Student: The target is a DUF1798 family protein from Bacillaceae.

Target sequence: MSKTEALALTEQMLKLLDEINDLYEEVRATKKECDFTNEVEPFAKKADELTDSWQQRIEAVIQNEQGHFTGERHVGQVVENIRQLSVQAFYWSTSYSRFKGYLQSTQFLLKTMERQLKESE

Starting antibody Fv: VH: QVQLQESGGDLVKPGGSLRLSCAASGFTLSDYEMNWVRQAPGKGLEWLSSIDDYDDSTNYADSVKGRFTISRDNAKNSLYLQMNSLRAEDTAVYYCAREQVFDGAQYGLGYWGQGTLVTVSS VL: QSALTQPPSASGSPGQSVTISCTGTSSGVLYRGPVSWYQQHPGKAPKLMIYENSNRPSGVPDRFSGSKSGNTASLTVSGLQAEDEADYFCSSDNPVKGLVFGGGTKLTVL

Predicted structure:
């Protein structure tokens, strides 16, 4: 039951990363100026709600598995990366290489956790 | 082995112009985001500008936007800061700095030059 | 105005621990970036001591540690030594302002 919820949230986190990447690529290519109050802040808050729910659920699964998940010590890093990326994606001046590095690292960690959750179902 | 050396600091009058250079050795300058940071005498650090490694997009602090221009010459492996319309508050030591790299990503300003002094005074 | 606030000074005796704080002064989403810490001795360039909130570059002693909780980052210097007397600056990326430095903390070893 809790692994099924963690898996569903992990998949939603991966979709959020895809959305974040698509947003940044558009913002970078067009150099558009996004409105903080009407675009950035609402998106960041939505991303925060999902990320907080994911963190709570994945940490509960990790406690029950007694450290058998690869990357369990990186849950905090995923949270910090998403909170950073969900804002930075709106700004064309964000470093491309740094953004993509954090995005790809976060995606790798989430895909690893997704695979482990699927294997234990 | 990574080295950065600034040059071109001088005494100039308000309204004048100055071009700073930063020679890089031990790495290819165009592969990294490069930065200019200054420090007024007795004061803290102030980031001024960056040029990225992807498409040479530039960014500037509000305090220098429109007056300073960052650029680089890949053939000379050198970074530049063109400073126009200089003011007394631009008096500072100017550093070039490079991001450090772990696992293909850039994190923090791990490499700094020793700085070059710019004095803007009547 | 968005800034990173540090205490202007800190002090400790040799062998003790000192913690320097770095707090984002704006509420909101713009100060989410990872925090770095720099040490600067008089007349010298800054040296990166901590990146990504808590990681040490090669060659930085493990008595330097960093952490972040909420919008406050901390640098702790344990086993304080005379050569730790320096200025310390935090920094974080701000999507609007670029790279932002805190005002600096002068650490005195008593």
């Amino acid at each position: 039951m809790s692994k099924t919820e963690a898996l569903a949230l992990t998949e939603q986190m991966l979709k959020l990363l895809d959305e974040i990447n698509d947003l940044y690529e558009e913002v970078r290519a067009t150099k558009k100026e996004c409105d903080f109050t009407n675009e950035v802040e609402p998106f960041a808050k939505k991303a925060d709600e999902l990320t907080d729910s994911w963190q709570q659920r994945i940490e509960a699964v990790i406690q029950n598995e007694q450290g058998h998940f690869t990357g369990e010590r990186h849950v905090g890093q995923v949270v910090e990366n998403i909170r950073q990326l969900s804002v930075q994606a709106f700004y064309w001046s964000t470093s491309y290489s740094r953004f993509k590095g954090y995005l790809q690292s976060t995606q790798f960690l989430l895909k690893t956790m997704e695979r482990q959750l699927k294997e234990s179902e | 082995q990574v080295q950065l050396q600034e040059s071109g600091g001088d005494l100039v009058k308000p309204g004048g112009s100055l071009r700073l250079s930063c020679a890089a050795s031990g790495f290819t300058l165009s592969d990294y985001e490069m930065n200019w940071v200054r420090q007024a005498p007795g004061k803290g650090l102030e980031w001024l500008s960056s040029i990225d490694d992807y498409d040479d997009s530039t960014n500037y602090a509000d305090s220098v936007k429109g007056r300073f221009t960052i650029s680089r010459d890949n053939a000379k492996n050198s970074l530049y800061l063109q400073m126009n319309s200089l003011r007394a508050e631009d008096t500072a030591v100017y550093y070039c700095a490079r991001e450090q790299v772990f696992d293909g990503a850039q994190y923090g300003l791990g490499y700094w030059g020793q700085g070059t002094l710019v004095t803007v005074s009547s | 105005q968005s800034a990173l606030t540090q205490p202007p000074s800190a002090s400790g005796s040799p062998g003790q621990s000192v913690t320097i704080s770095c707090t984002g002064t704006s509420s909101g989403v713009l100060y989410r970036g990872p925090v770095s810490w720099y040490q600067q001795h008089p007349g010298k360039a800054p040296k990166l001591m901590i990146y990504e909130n808590s990681n040490r570059p090669s060659g930085v002693p493990d008595r330097f540690s960093g952490s972040k909780s909420g919008n406050t980052a901390s640098l702790t210097v344990s086993g304080l030594q005379a050569e730790d007397e320096a200025d310390y600056f935090c920094s974080s990326d701000n999507p609007v302002k670029g790279l932002v430095f805190g005002g600096g903390t002068k650490l005195t070893v008593l």

Tutor: All structures here are modeled, so every effect on binding is a prediction, not a measurement.

Student: Numbering sequentially along the heavy chain (HC) and light chain (LC), what does HC D52Y + LC G33S do?

Tutor: It ranks far lower. HC 52, in CDR-H2, trades its salt bridge with target R28 for packing on S95 and a hydrogen bond to the S93 backbone. LC 33 goes from grazing target Q84 to hydrogen bonding with Q88. Losing the charge pair may outweigh these gains, though the substitutions aren't separated.

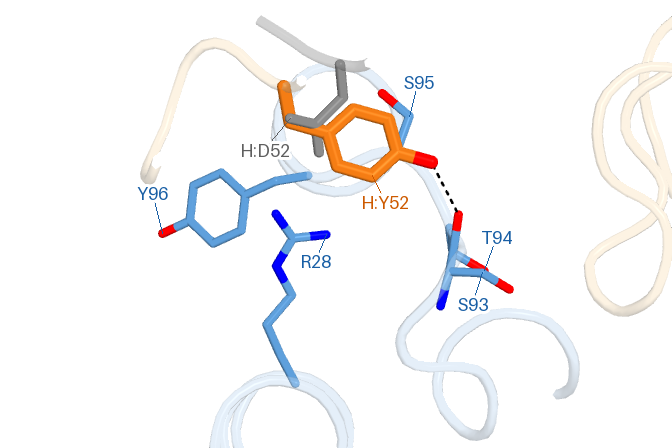
HC D52Y near target R28, S93 and S95, with the old side chain gray, the new one orange and target residues blue. Throughout, dashed lines are the polar contacts of just the one model drawn; only those that persist from model to model count as bonds in the text.

Student: What about LC P95M + V96R, in CDR-L3?

Tutor: Predicted binding is reduced. Both original residues rest on target Y91. The methionine instead reaches target Q84, Q88, T94, R98, F99 and Y102, while the arginine lies against Y91 and S93. The wider contact doesn't explain the drop, but replacing a rigid proline may loosen the loop.

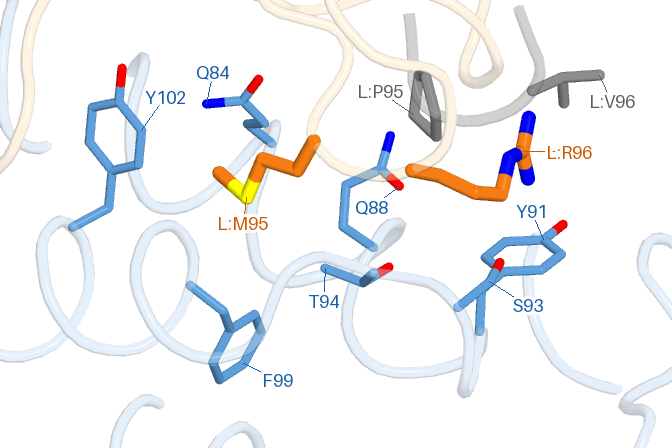
LC P95M + V96R near target Q88, Y91 and Y102, with the old binder laid onto the new pose.

Student: And HC Y107M, in CDR-H3?

Tutor: The ranking is about the same. Tyrosine packs against target Y102 and methionine only brushes it, so that contact seems to contribute little here. The starting Fv remains the working design.

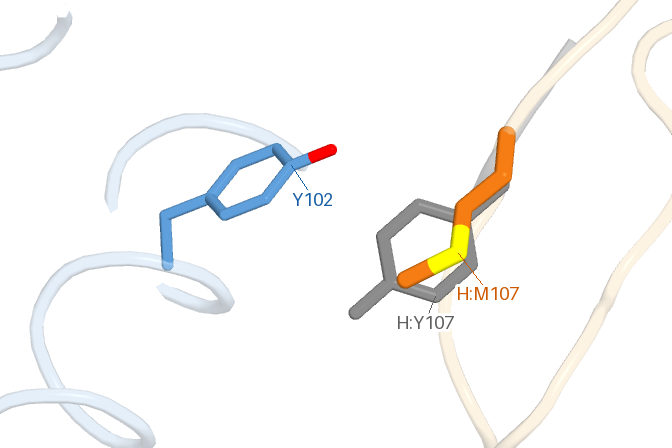
HC Y107M beside target Y102.

Student: The next step is HC S57G + LC V29L + LC R32K.

Tutor: Predicted binding is greatly reduced. HC 57 loses its hydrogen bond to target R28, and LC 29 loses most of its packing on target F36 and V87. Lysine at LC 32 lies against target R83 and Q84, without arginine's salt bridge to D48 or hydrogen bond to the R83 backbone. Any of these losses could contribute.

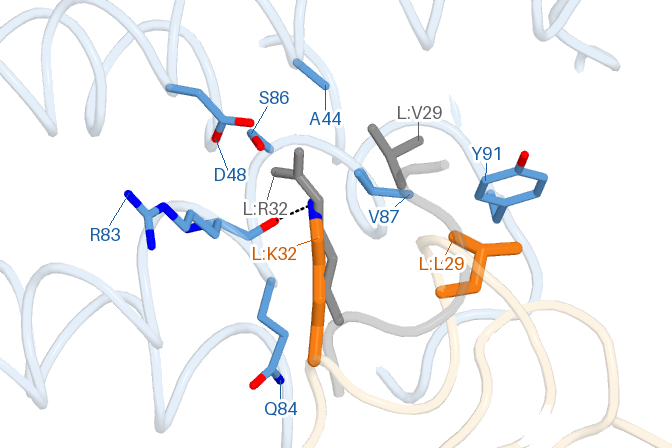
LC V29L + R32K near target D48, R83, Q84 and V87.

Student: How does HC Y54M fare?

Tutor: It ranks far lower. Both side chains pack on target Y96, and HC S57 even gains a hydrogen bond to target K31. The contacts don't account for the fall.

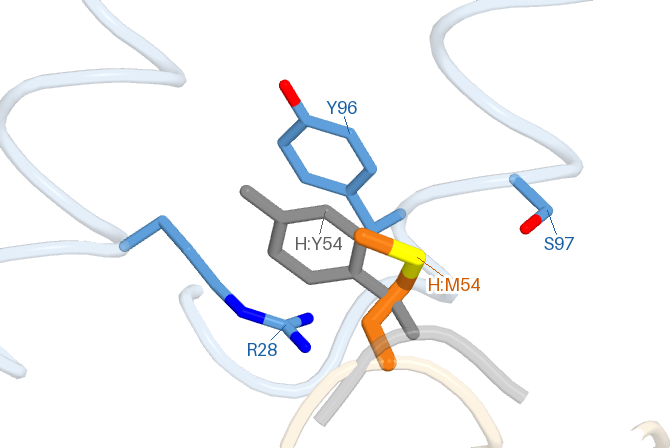
HC Y54M near target R28, Y96 and S97.

Student: And LC V96G?

Tutor: Predicted binding is improved, making this the working design. Glycine gives up most of valine's contact with target Y91, but LC D93 gains a hydrogen bond to target Q88 and LC P95 now packs on target V87. Removing the side chain may let neighboring residues settle closer.

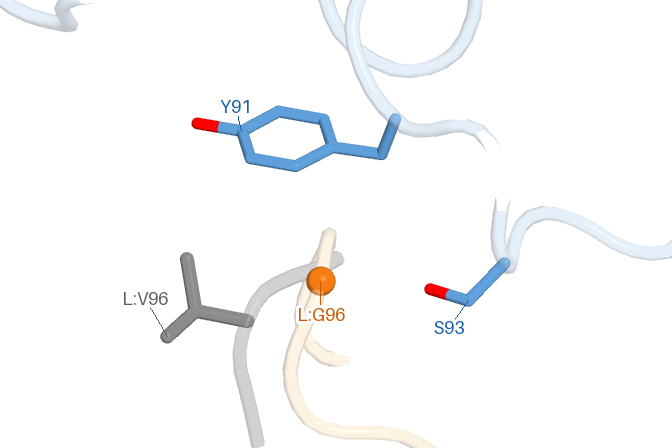
LC V96G beside target Y91 and S93.

Student: From there, what about HC S57D + LC P95L + LC G96N?

Tutor: That ranks far lower. The pose shifts, and HC 57 swaps its hydrogen bond to target R28 for a salt bridge with K31. The asparagine hydrogen bonds to target E33, W92 and S93. However, the leucine loses proline's packing on target V87 and Q88, and LC D93 lets go of Q88. The new bonds apparently don't make up for the old fit.

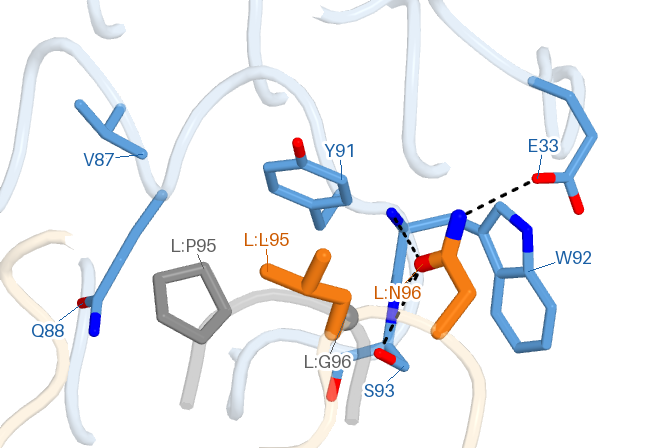
LC P95L + G96N near target E33, V87, Q88, Y91, W92 and S93.

Student: What does LC P95R do alone?

Tutor: It reduces predicted binding. Arginine contacts target F36 and Y91, leaving V87 and Q88. The pose shifts again, breaking hydrogen bonds from LC R32 to the target R83 backbone and from LC D93 to target Q88. Compact proline seems to seat this loop better.

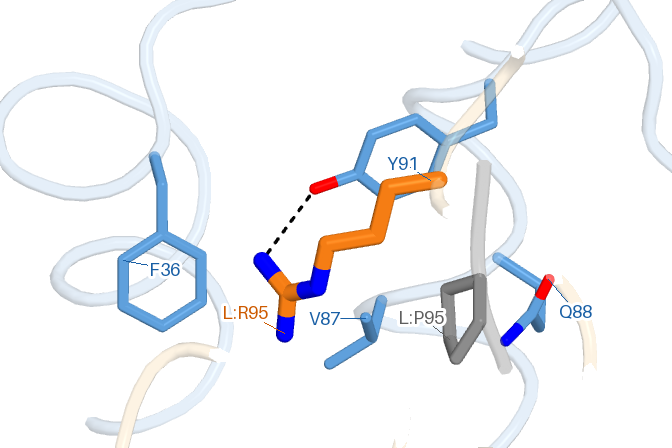
LC P95R near target F36, V87, Q88 and Y91.

Student: And HC Y54A + HC E99D + LC R32Q?

Tutor: Predicted binding is essentially unchanged, so the working design stays. Alanine still touches target Y96, and aspartate keeps the salt bridge to R98. Glutamine loses the bridge to target D48, but LC Y31 hydrogen bonds there instead, perhaps compensating. In this combination, neither the ring at HC 54 nor the charge at LC 32 is indispensable.

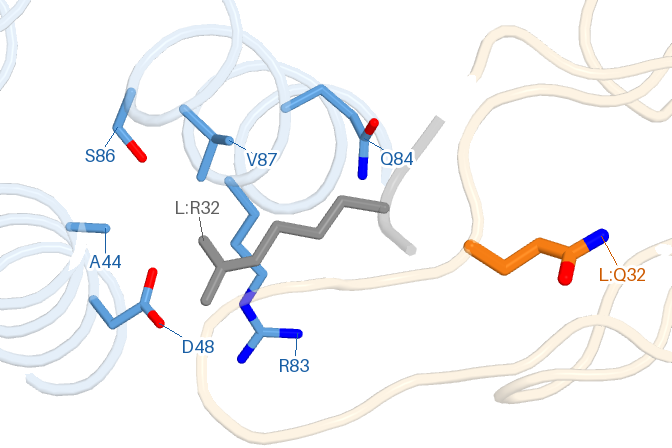
LC R32Q near target D48, R83, Q84 and V87.

Student: What happens with HC D52E + LC D93E?

Tutor: It ranks higher and becomes the working design. Each acid grows by one carbon. HC E52 keeps the salt bridge to target R28, adding packing on S95 and a hydrogen bond to the Y96 backbone. LC E93 holds target Q88 while also pairing with R98. Extra reach plausibly helps at either site, or both.

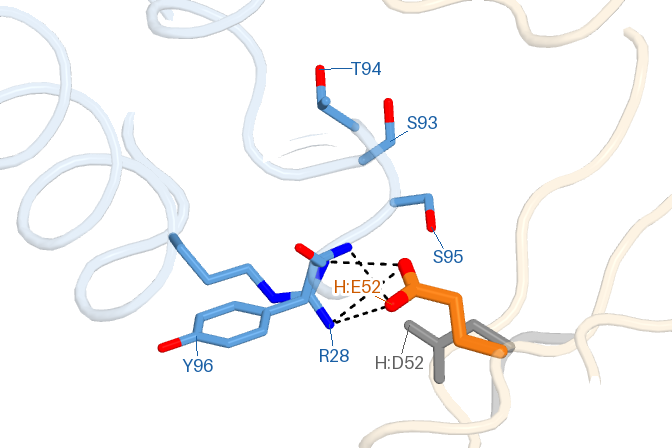
HC D52E near target R28, S95 and Y96.

Student: Then HC G110A + LC E93Y + LC N94V?

Tutor: Predicted binding is improved, and all three carry forward. LC Y93 packs on target R98, replacing the salt bridge and the bond to Q88. LC V94 only grazes target Q88, and HC 110 makes no stable contact before or after. Elsewhere, HC A105, Q106 and Y107 gain contacts with target G101, Q77 and R98, respectively, while CDR-L1 leaves target F36. A better-seated CDR-H3 may be the reason, but no single substitution can be credited.

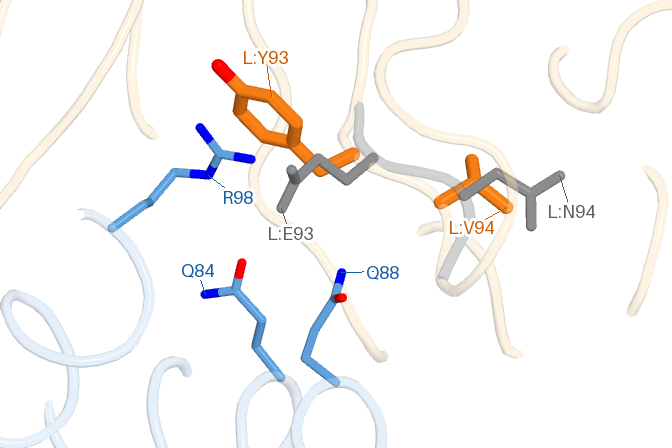
LC E93Y + N94V near target Q84, Q88 and R98.

Student: What about HC Y54T + HC Y107M + LC Y93S?

Tutor: This step ranks lower. Threonine still packs on target Y96, but methionine leaves R98 and Y102, and serine scarcely reaches R98. Aromatic rings can lie against arginine's flat, charged end, so removing both rings from target R98 is a plausible cost.

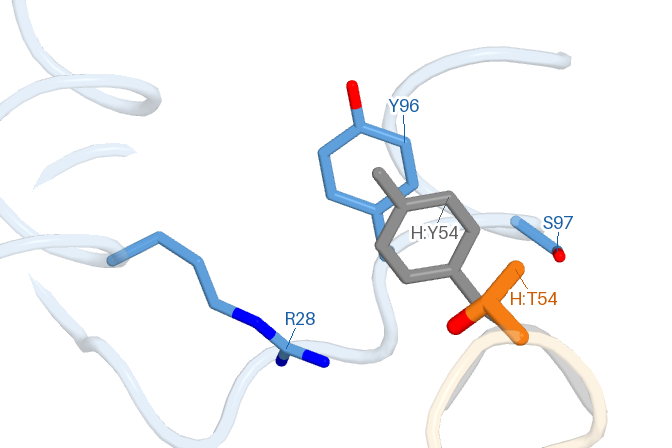
HC Y54T near target R28, Y96 and S97.

Student: And HC Y107F?

Tutor: The ranking holds about level, and tyrosine stays. Phenylalanine preserves the packing on target R98 and Y102, suggesting the hydroxyl is dispensable. HC Q106 loses its hydrogen bond to target Q77 at no evident cost.

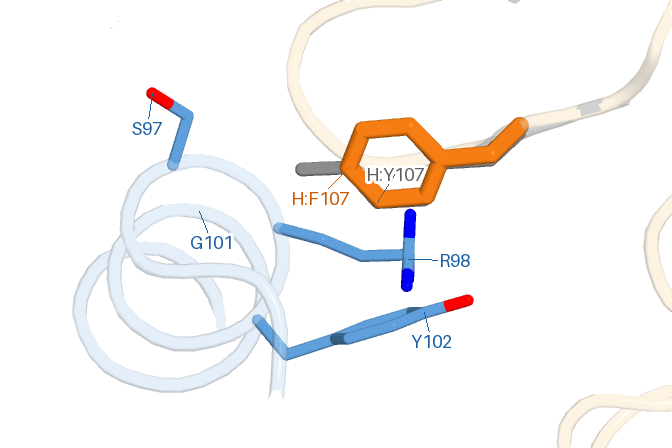
HC Y107F near target R98, G101 and Y102.

Student: How about HC D55F + LC Y31S + LC G96R?

Tutor: Predicted binding is sharply reduced. HC 55 loses its salt bridge to target R28, and LC 31 its hydrogen bond and packing with target R83. Arginine puts bulk back against target Y91, while HC Y107 slips off target R98. The blame can't be apportioned.

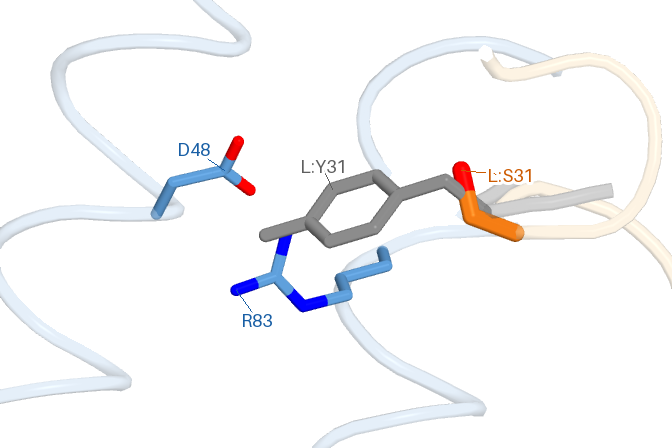
LC Y31S near target D48 and R83.

Student: And HC E52A + LC Y93F?

Tutor: It ranks far lower. Alanine abandons target R28, S95 and Y96, and phenylalanine has no lasting contact where tyrosine packed on R98. Both steps that remove the HC 52 acid fare poorly, suggesting it matters, though each includes another substitution.

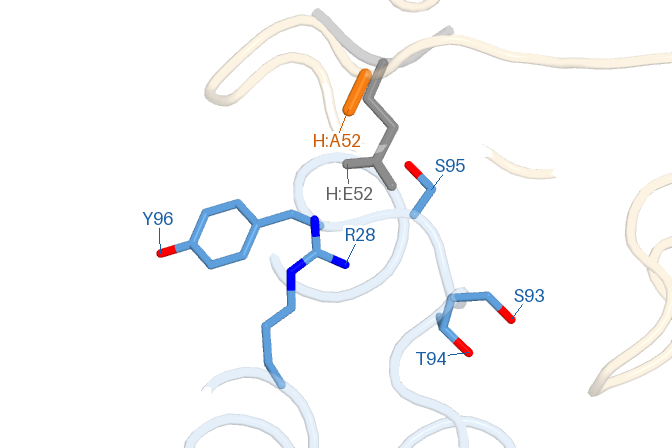
HC E52A near target R28, S95 and Y96.

Student: Which design comes out best overall?

Tutor: The one carrying HC D52E + HC G110A + LC D93Y + LC N94V + LC V96G. It ranks far higher than the start, with a confidently predicted interface.

Its sequence is: VH: QVQLQESGGDLVKPGGSLRLSCAASGFTLSDYEMNWVRQAPGKGLEWLSSIEDYDDSTNYADSVKGRFTISRDNAKNSLYLQMNSLRAEDTAVYYCAREQVFDGAQYGLAYWGQGTLVTVSS VL: QSALTQPPSASGSPGQSVTISCTGTSSGVLYRGPVSWYQQHPGKAPKLMIYENSNRPSGVPDRFSGSKSGNTASLTVSGLQAEDEADYFCSSYVPGKGLVFGGGTKLTVL

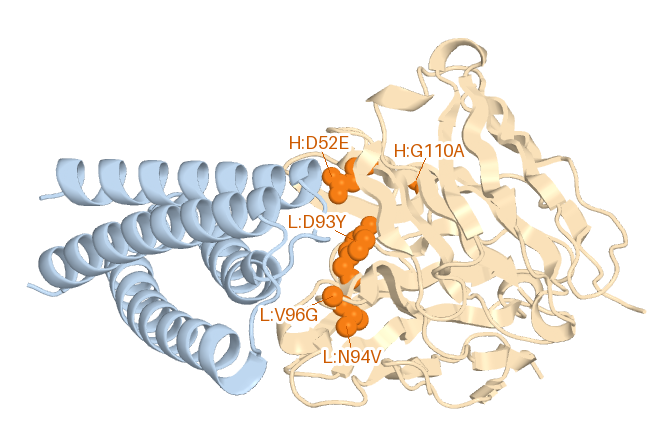
The whole final complex, with the target pale blue, the binder pale orange and side chains that differ from the start as orange spheres.

Student: So what does this target want from a binder?

Tutor: The predictions favor engaging two target arginines. R28 takes acids at HC 52 and 55, plus a hydrogen bond from HC S57. R98 takes acids at HC 33 and 99, along with an aromatic ring at HC 107 and tyrosine at LC 93.

They also favor proline at LC 95 against target V87, Q88 and Y91, with glycine beside it at LC 96. LC Y31 and R32 cover target R83 and D48, though that arginine appears replaceable in some settings.

They disfavor removing the acids facing target R28, enlarging LC 95 or 96, and placing methionine at HC 54. Extra contacts alone don't assure better predicted binding, especially when the pose shifts.